# Nanobody designs against a carrier domain-containing protein

The target was a carrier domain-containing protein from Pseudomonadota.

Target sequence: MNANQISQIAASVLYLDDVSAIDTGKSLFKEYGMSSLDFVDFTYELKAAANKEFDPDQLWPINTMMNNPSFYAAGAWTDEGRAELVRLFDGHASVPTAPGAEELYALFSVGYVEHRLRAL

Starting nanobody, numbered sequentially rather than by an antibody scheme: QVQLQESGGGLVQPGGSLRLSCAASGRTISRYDMGWFRQAPGKGREFVASISAIDGSTDYTDSVKGRFTISRDNAKNTMYLQMNNLKPEDTATYYCARFRPLSTEFTESNVAHWGQGTQVTVSS

In silico complex, binder last:
């Protein structure tokens, strides 16, 4: 799937009148207010359009990773956790040294989704 | 951009009641995980109550269970905290909060947007 197709789905799920309102580099969570329910709908439409099977936490695995003590412990990313973040965003974005949730959520863009779908 | 505005705070006697409101701008609050926190003088901000977008389930800190009720009115785009049988230890600034999507715990560290706060004072 390309960025234009992903943007059309995002605009539809977010009830935006015009797909041109989607900047493919801006966060669907932060800039466009995508909720948990919107994310579920978005994932469903992506799976159908791409004819692929994946779980929502494979599209955005941050919360699952933060619940895994091998990756995230005592309020900080472990070395293994950082390595997994770098792999997740490899070829799309650089990962800060000690990223907070706000910084990571800023990375969930149409560009990220296009990049991620190639790996799924 | 989302803005959250609390109202309904004030001075009340022990045993009294107040209803706090949190009016939201932008998309409907029914789609977001929402909650209330409070901060007493000289203390950190603590969780009071939450309501889940996905299934409407609620959670409360132990000290308010049975006395406080979180709810929302989707038509008014407003969340409420009904506070009954108020005690002096409930005195605090109360904040409404919108959690980041897909948060598994409704803790302070997972709040994406805070309201301005409204003061509740329980005093004889």
């Amino acid at each position: 799937m390309n960025a234009n197709q992903i943007s059309q789905i995002a605009a539809s799920v977010l009830y935006l009148d015009d797909v041109s309102a989607i900047d493919t580099g801006k966060s669907l969570f932060k800039e466009y207010g995508m909720s948990s329910l919107d994310f579920v709908d978005f994932t469903y439409e992506l799976k159908a359009a791409a004819n692929k099977e994946f779980d929502p936490d494979q599209l955005w695995p941050i919360n699952t990773m933060m619940n895994n003590p091998s990756f995230y412990a005592a309020g900080a990313w472990t070395d293994e956790g950082r390595a997994e973040l770098v792999r997740l965003f490899d070829g799309h974005a650089s990962v800060p040294t000690a990223p907070g949730a706000e910084e990571l959520y800023a990375l969930f863009s149409v560009g990220y989704v296009e990049h991620r779908l190639r790996a799924l | 951009q989302v803005q959250l505005q609390e109202s309904g705070g004030g001075l009340v006697q022990p045993g009294g009641s107040l209803r706090l409101s949190c009016a939201a701008s932008g998309r409907t609050i029914s789609r977001y995980d929402m909650g209330w926190f409070r901060q007493a003088p000289g203390k950190g901000r603590e969780f009071v109550a939450s309501i889940s977008a996905i299934d409407g389930s609620t959670d409360y800190t132990d000290s308010v269970k049975g006395r406080f009720t979180i709810s929302r009115d989707n038509a008014k785009n407003t969340m409420y905290l009904q506070m009954n049988n108020l005690k002096p230890e409930d005195t605090a600034t109360y904040y409404c909060a919108r959690f980041r999507p897909l948060s598994t715990e409704f803790t302070e560290s997972n709040v994406a947007h805070w309201g301005q706060g409204t003061q509740v004072t329980v005093s004889s």

All structures and binding effects here, however plausible, were computed rather than measured.

## The CDR1 arginines

Design 1 changed the nanobody's Arg27 to Gly and Arg31 to Tyr. Both arginines had formed salt bridges with target Asp38, and Arg31 had also engaged target Ser35, Leu37 and Asp41. Predicted affinity was far lower than for the starting nanobody, which remained the current lead. No reliable pose emerged, plausibly because two acidic side chains had lost their positive partners.

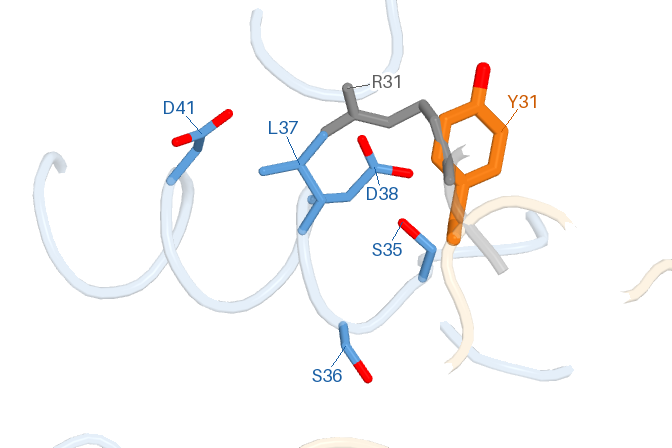
Arg31 to Tyr near target Asp38 and Asp41, with the old side chain gray, the new one orange and target residues blue. Dashes in these pictures mark polar contacts in a single prediction; the text counts only contacts that most of the models share.

Design 2 combined Arg31 to Phe, at the same salt-bridging position, with Ile54 to Val in CDR2, where isoleucine had rested against target Ser36. It was predicted to bind much more weakly and could not be placed with confidence. Phenylalanine cannot form salt bridges, though the shorter valine may also have contributed.

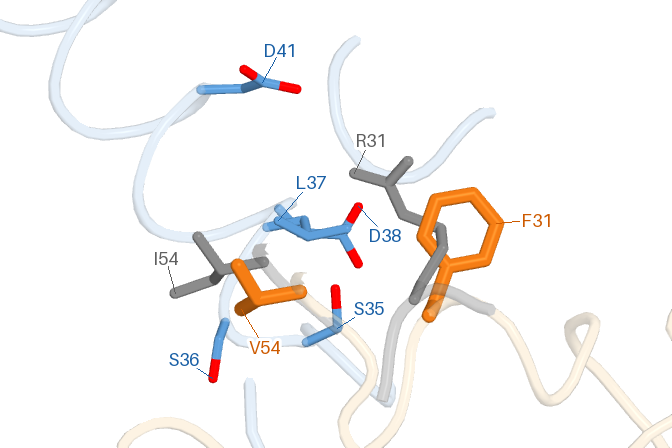
Arg31 to Phe and Ile54 to Val, with target Ser36, Asp38 and Asp41.

## CDR3 and its neighboring loops

Design 3 changed Ile54 to Met, beside target Ser36, and Pro101 to Asp. The proline had nestled against target Phe29, Ser35 and Tyr105, with a backbone hydrogen bond to that tyrosine. The pair was predicted to destabilize the complex greatly. The new geometry was uncertain, but burying a carboxylate among aromatic rings was probably costly.

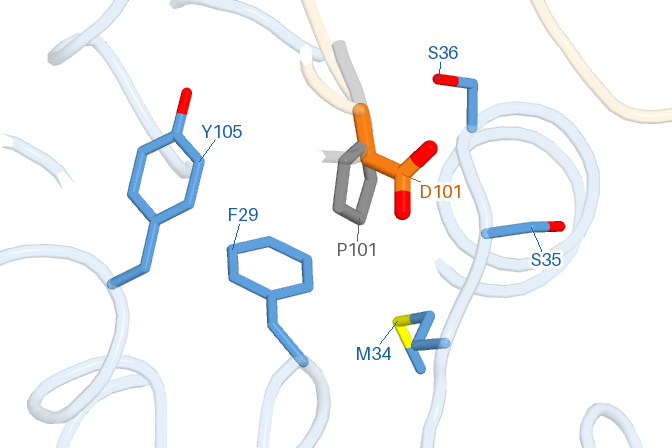
Pro101 to Asp beside target Phe29, Ser35 and Tyr105.

In design 4, Arg98 to Lys and Ser103 to Arg altered residues that had only grazed the target, the first at Gly33 and the second at Asn63 and Tyr105. Predicted affinity fell sharply, with no dependable pose. Such faint contacts did not explain the loss, although crowding or a reshaped CDR3 was possible.

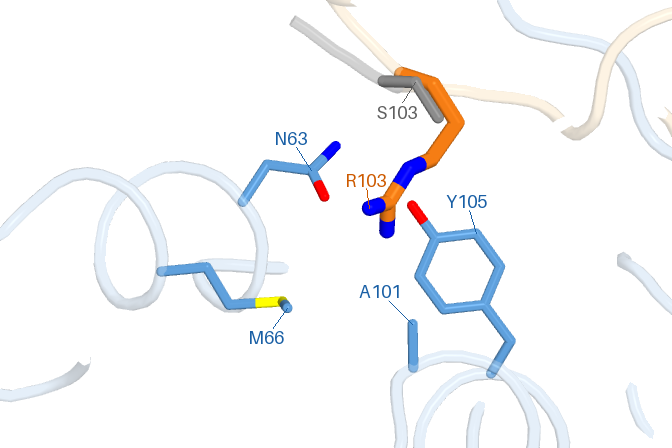
Ser103 to Arg near target Asn63, Met66 and Tyr105.

Design 5 changed Arg27 to Leu and Ala53 to Leu. The arginine had paired with target Asp38, while the alanine had brushed target Leu37. Weaker binding was predicted, and the arrangement of the complex was unclear. Either the lost charge or the added CDR2 bulk could have been responsible.

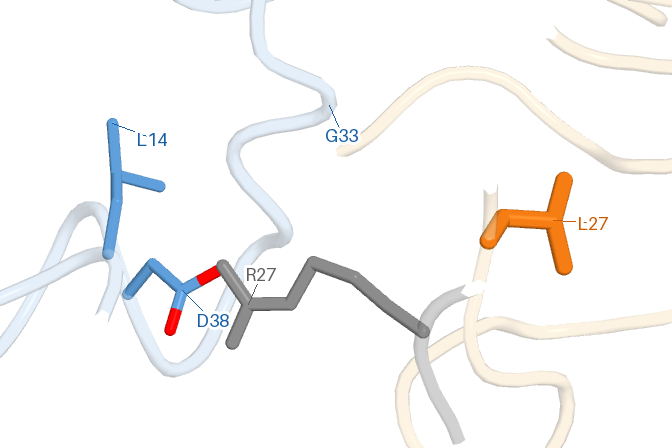
Arg27 to Leu with target Leu14, Gly33 and Asp38.

Design 6 carried Ile54 to Phe and Leu102 to Ile. Both old side chains had touched target Ser36, and the leucine had also met target Phe39, its backbone hydrogen-bonding to Ser36 and Asn63. Predicted affinity was lower. Phe54 reached target Leu37 and Val40, while Ile102 kept the backbone bonds and added target Trp60, so the contacts offered no clear explanation.

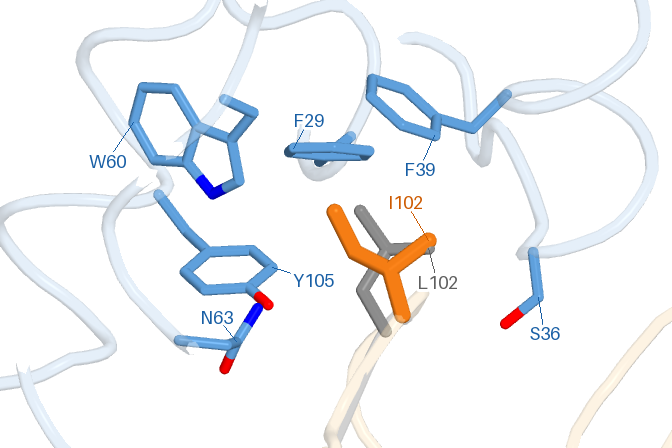
Leu102 to Ile among target Ser36, Phe39, Trp60 and Asn63.

Design 7 changed Pro101 to Val and Leu102 to Tyr, the stretch that had lain against target Phe29, Phe39 and Tyr105. The nanobody was predicted to bind far more weakly, without a convincing pose. Losing proline's rigidity may have loosened the loop, or tyrosine may have been too large.

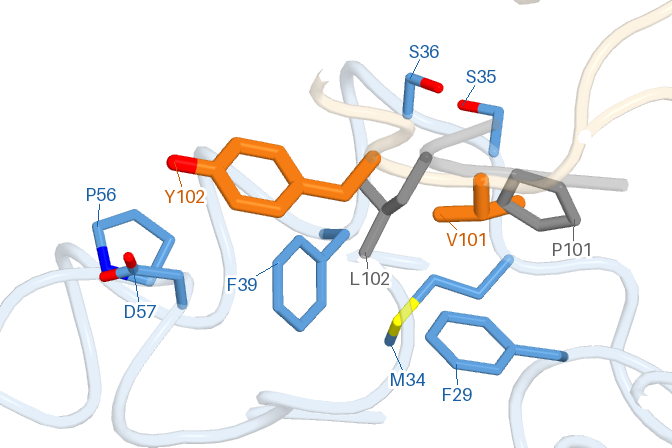
Pro101 to Val and Leu102 to Tyr, with target Phe29, Ser36 and Phe39.

Design 8 replaced the partners of target Asp38 and Asp41 through Arg27 to Glu and Arg31 to Tyr. Strong destabilization was predicted, and no placement was trustworthy. Besides removing salt bridges, the changes probably brought a repelling negative charge to an acidic patch.

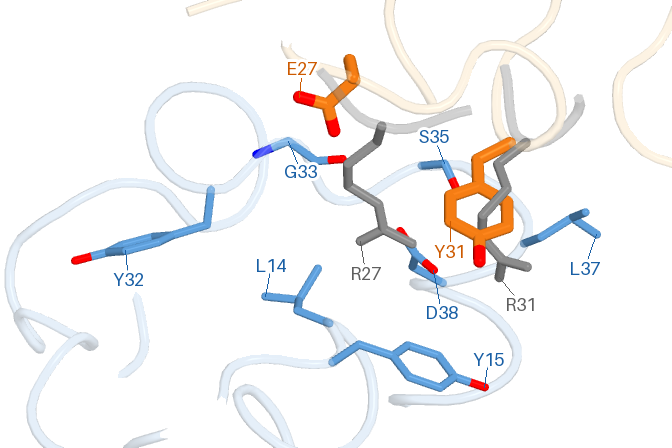
Arg27 to Glu and Arg31 to Tyr, laid onto the earlier design's pose, near target Ser35, Leu37 and Asp38.

Design 9 paired Ala53 to His, at the edge of target Leu37, with Arg100 to Val. The arginine had leaned on target Ala101 and Tyr105 and formed a salt bridge with Glu102. Predicted affinity was much lower, leaving the starting nanobody as the current lead. The pose was unresolved, but valine likely lacked the reach to replace those contacts, and histidine may have crowded CDR2.

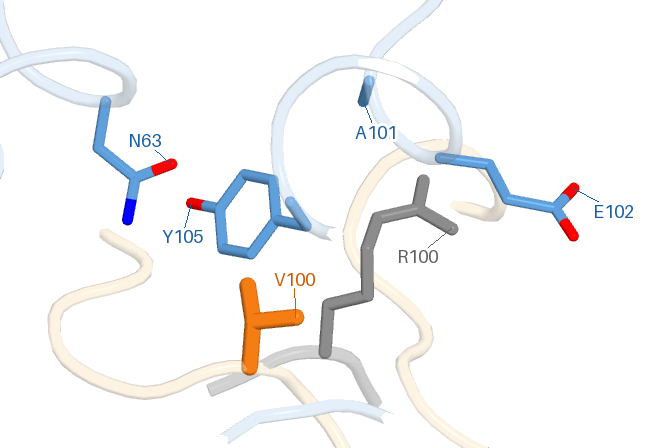
Arg100 to Val beside target Ala101, Glu102 and Tyr105.

## The rim near target Asn63 and Asn67

Design 10 changed Ser103 to Thr and Glu105 to Val. The serine had skimmed target Asn63 and Tyr105, and the glutamate had made no lasting contact. This design was predicted to bind more tightly and became the current lead. Thr103 only brushed target Asn63 and Val105 had no steady partner, so direct contacts did not explain the gain. Less negative charge near an acidic target, or a better-ordered loop, might have helped.

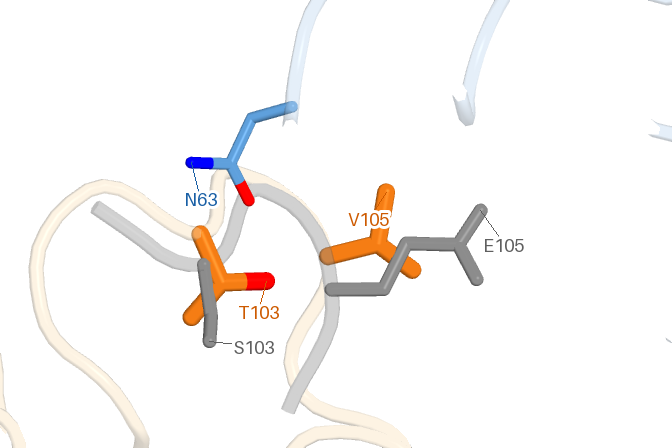
Ser103 to Thr and Glu105 to Val, with target Asn63.

Design 11 introduced Ile54 to His and Thr104 to Asp. In the current lead, the isoleucine had touched target Leu37 and the threonine had hydrogen-bonded to target Asn67. The changes were predicted to destabilize the complex and were dropped. His54 scarcely reached Leu37 and Asp104 held no steady contact. These losses apparently outweighed a new contact between binder Leu102 and target Trp60.

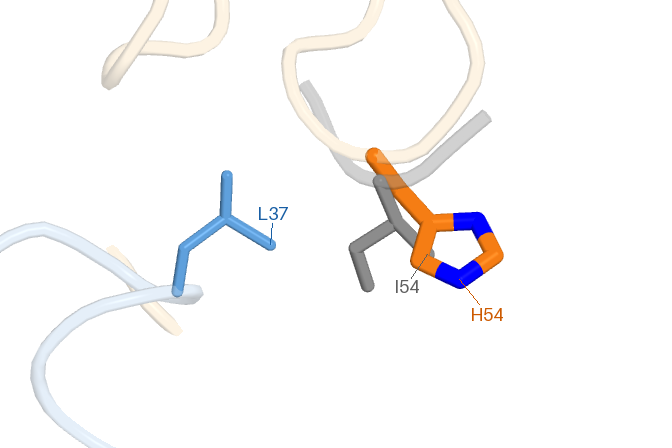
Ile54 to His beside target Leu37.

## The aromatic patch and the Ser36 helix

Design 12 changed Arg100 to Trp and Leu102 to Asn. The arginine had engaged target Ala101, Glu102 and Tyr105, and the leucine target Phe29, Ser36 and Phe39. Predicted affinity was higher, making this the current lead. Trp100 lay against target Phe29, Glu102 and Tyr105, while Asn102 met target Phe39 and Pro56 and hydrogen-bonded to the Trp60 backbone. Elsewhere, binder Arg31 gained backbone bonds to target Ser36 and Leu37 but lost Asp41, and binder Pro101 traded target Tyr105 for Phe39. Broad aromatic packing may have repaid the lost salt bridges, though neither change was tested alone.

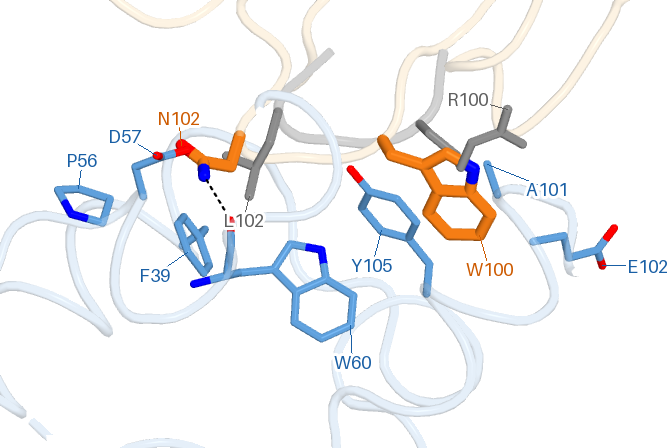
Arg100 to Trp and Leu102 to Asn, with target Phe39, Trp60, Glu102 and Tyr105.

Design 13 made the changes Ala53 to Gly and Asn102 to Met. The alanine had by then settled against target Leu37, and the asparagine against target Phe39, Pro56 and Trp60. The pair was predicted to stabilize the complex, and both were carried forward. Gly53 hardly touched Leu37, while Met102 made backbone bonds to target Ser36 and Asn63 and extended across Phe39 and Val40. Binder Arg31 recovered its salt bridge to target Asp41, and Pro101 its bond to target Tyr105, although some other contacts lapsed. Flexible, nonpolar methionine probably suited this hydrophobic surface, and glycine may have eased the fit.

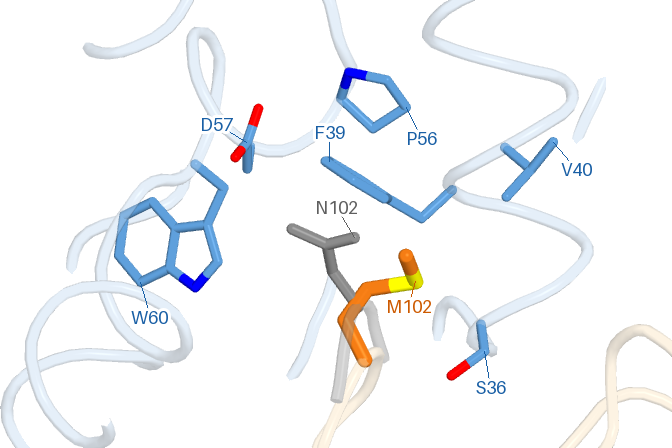
Asn102 to Met among target Ser36, Phe39, Val40 and Trp60.

Design 14 restored starting residues through Trp100 to Arg and Val105 to Glu. The tryptophan had covered target Phe29, Lys30, Glu102 and Tyr105, while the valine had grazed target Asn67. It was predicted to bind far more weakly than the current lead. Arg100 regained the salt bridge to target Glu102 but left Phe29 and Lys30, and binder Glu105 found no steady partner. Lost packing, the returning negative charge, or both were likely causes.

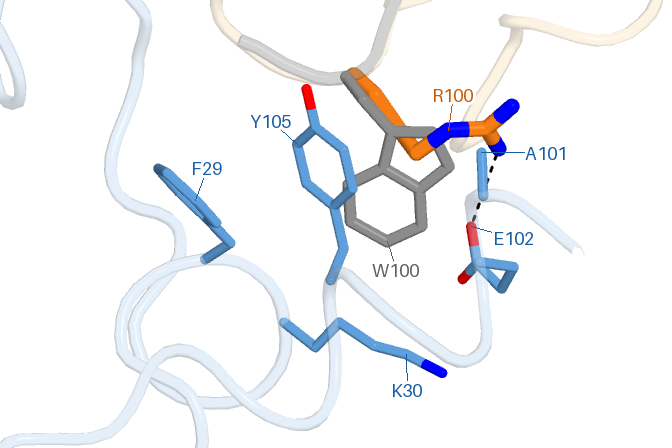
Trp100 to Arg with target Phe29, Lys30, Glu102 and Tyr105.

Design 15 changed Gly53 to Ala, next to target Leu37, and Met102 to Leu, where methionine had spanned target Ser36, Phe39 and Val40. Predicted affinity was lower, so the current lead stood. Ala53 made only glancing contacts, and Leu102 lacked both the packing with target Val40 and the bond to Asn63, suggesting that methionine's longer reach was useful.

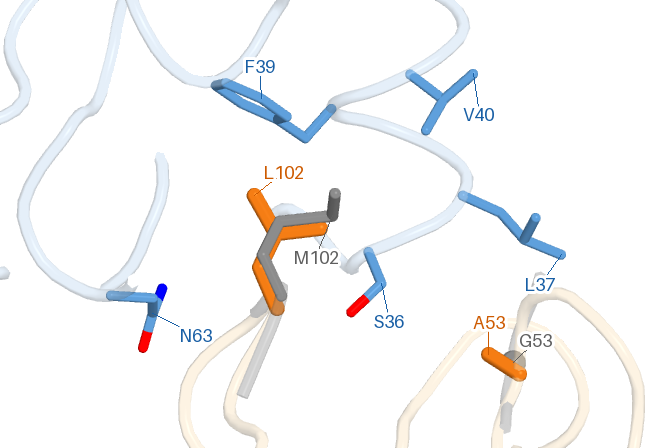
Gly53 to Ala and Met102 to Leu, with target Leu37, Phe39, Val40 and Asn63.

In design 16, the changes were Asp33 to Ser and Trp100 to Tyr. The aspartate had hydrogen-bonded to target Ser36, and the tryptophan had stretched between target Phe29 and Tyr105. They were predicted to destabilize the complex severely and were not kept. No credible pose was found. The smaller ring, the missing carboxylate, or both may have mattered.

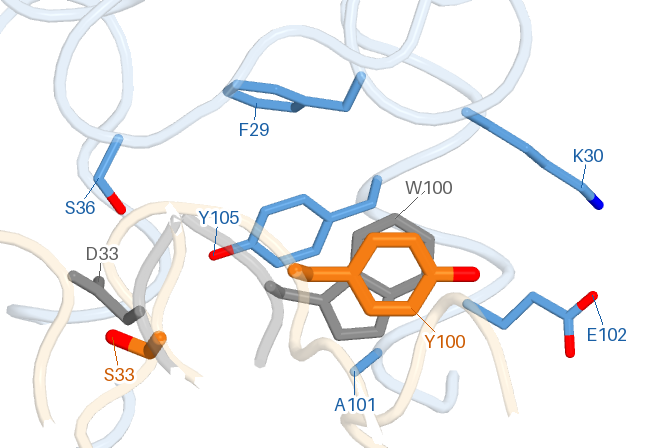
Asp33 to Ser and Trp100 to Tyr near target Phe29, Ser36 and Tyr105.

Design 17 changed Arg31 to Ser and Ile54 to Phe. The arginine had held target Ser35, Leu37, Asp38 and Asp41, and the isoleucine had touched target Ser36 and Val40. Much weaker binding was predicted. Ser31 made only a hydrogen bond to Ser35, and the added contact of Phe54 with Leu37 seemingly could not offset the lost salt bridges.

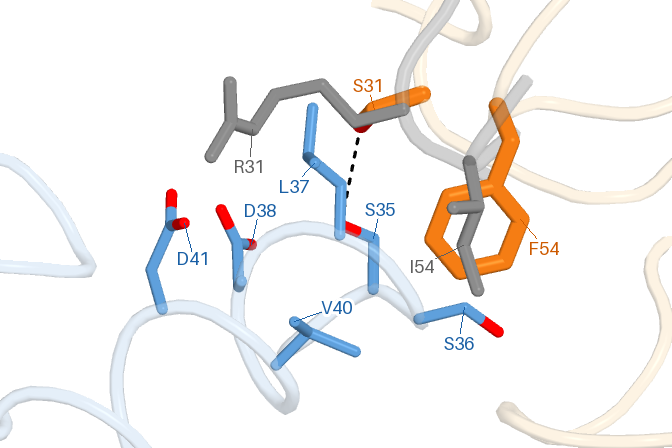
Arg31 to Ser and Ile54 to Phe, with target Ser35, Leu37, Asp38 and Asp41.

## The whole interface

Design 13 was the best overall, with a confidently modelled interface and far higher predicted affinity than the start. It carried Ala53 to Gly, Arg100 to Trp, Leu102 to Met, Ser103 to Thr and Glu105 to Val.

Final sequence: QVQLQESGGGLVQPGGSLRLSCAASGRTISRYDMGWFRQAPGKGREFVASISGIDGSTDYTDSVKGRFTISRDNAKNTMYLQMNNLKPEDTATYYCARFWPMTTVFTESNVAHWGQGTQVTVSS

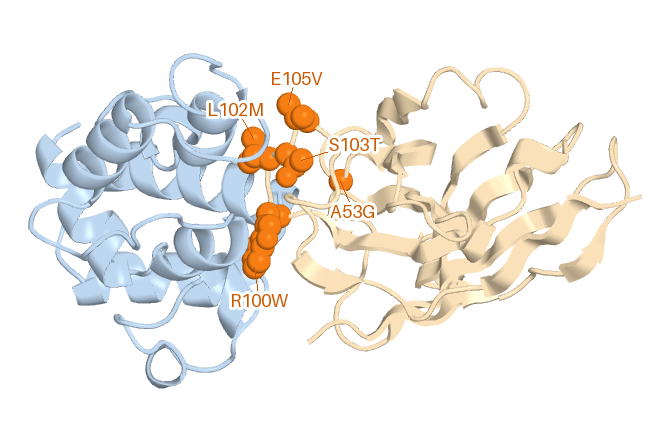
The final complex, with the target pale blue, the binder pale orange and side chains that differ from the start as orange spheres.

The predictions favored a binder with a long, positive side chain at position 31, facing target Asp38 and Asp41. In CDR3 they favored a broad tryptophan at 100 and a rigid proline at 101 against target Phe29 and Tyr105, followed by a flexible methionine at 102 over target Phe39 and Val40. Binder Tyr32, Asp33 and Thr104 supplied hydrogen bonds to target Gly33, Ser36 and Asn67, respectively. The preferred designs also had isoleucine at 54, a small residue at 53 and an uncharged one at 105.

The predictions disfavored designs that removed Arg31, enlarged position 53, or placed acidic residues at binder positions 27, 101 or 104. Because every design changed two residues together, these preferences for single positions remained inferences.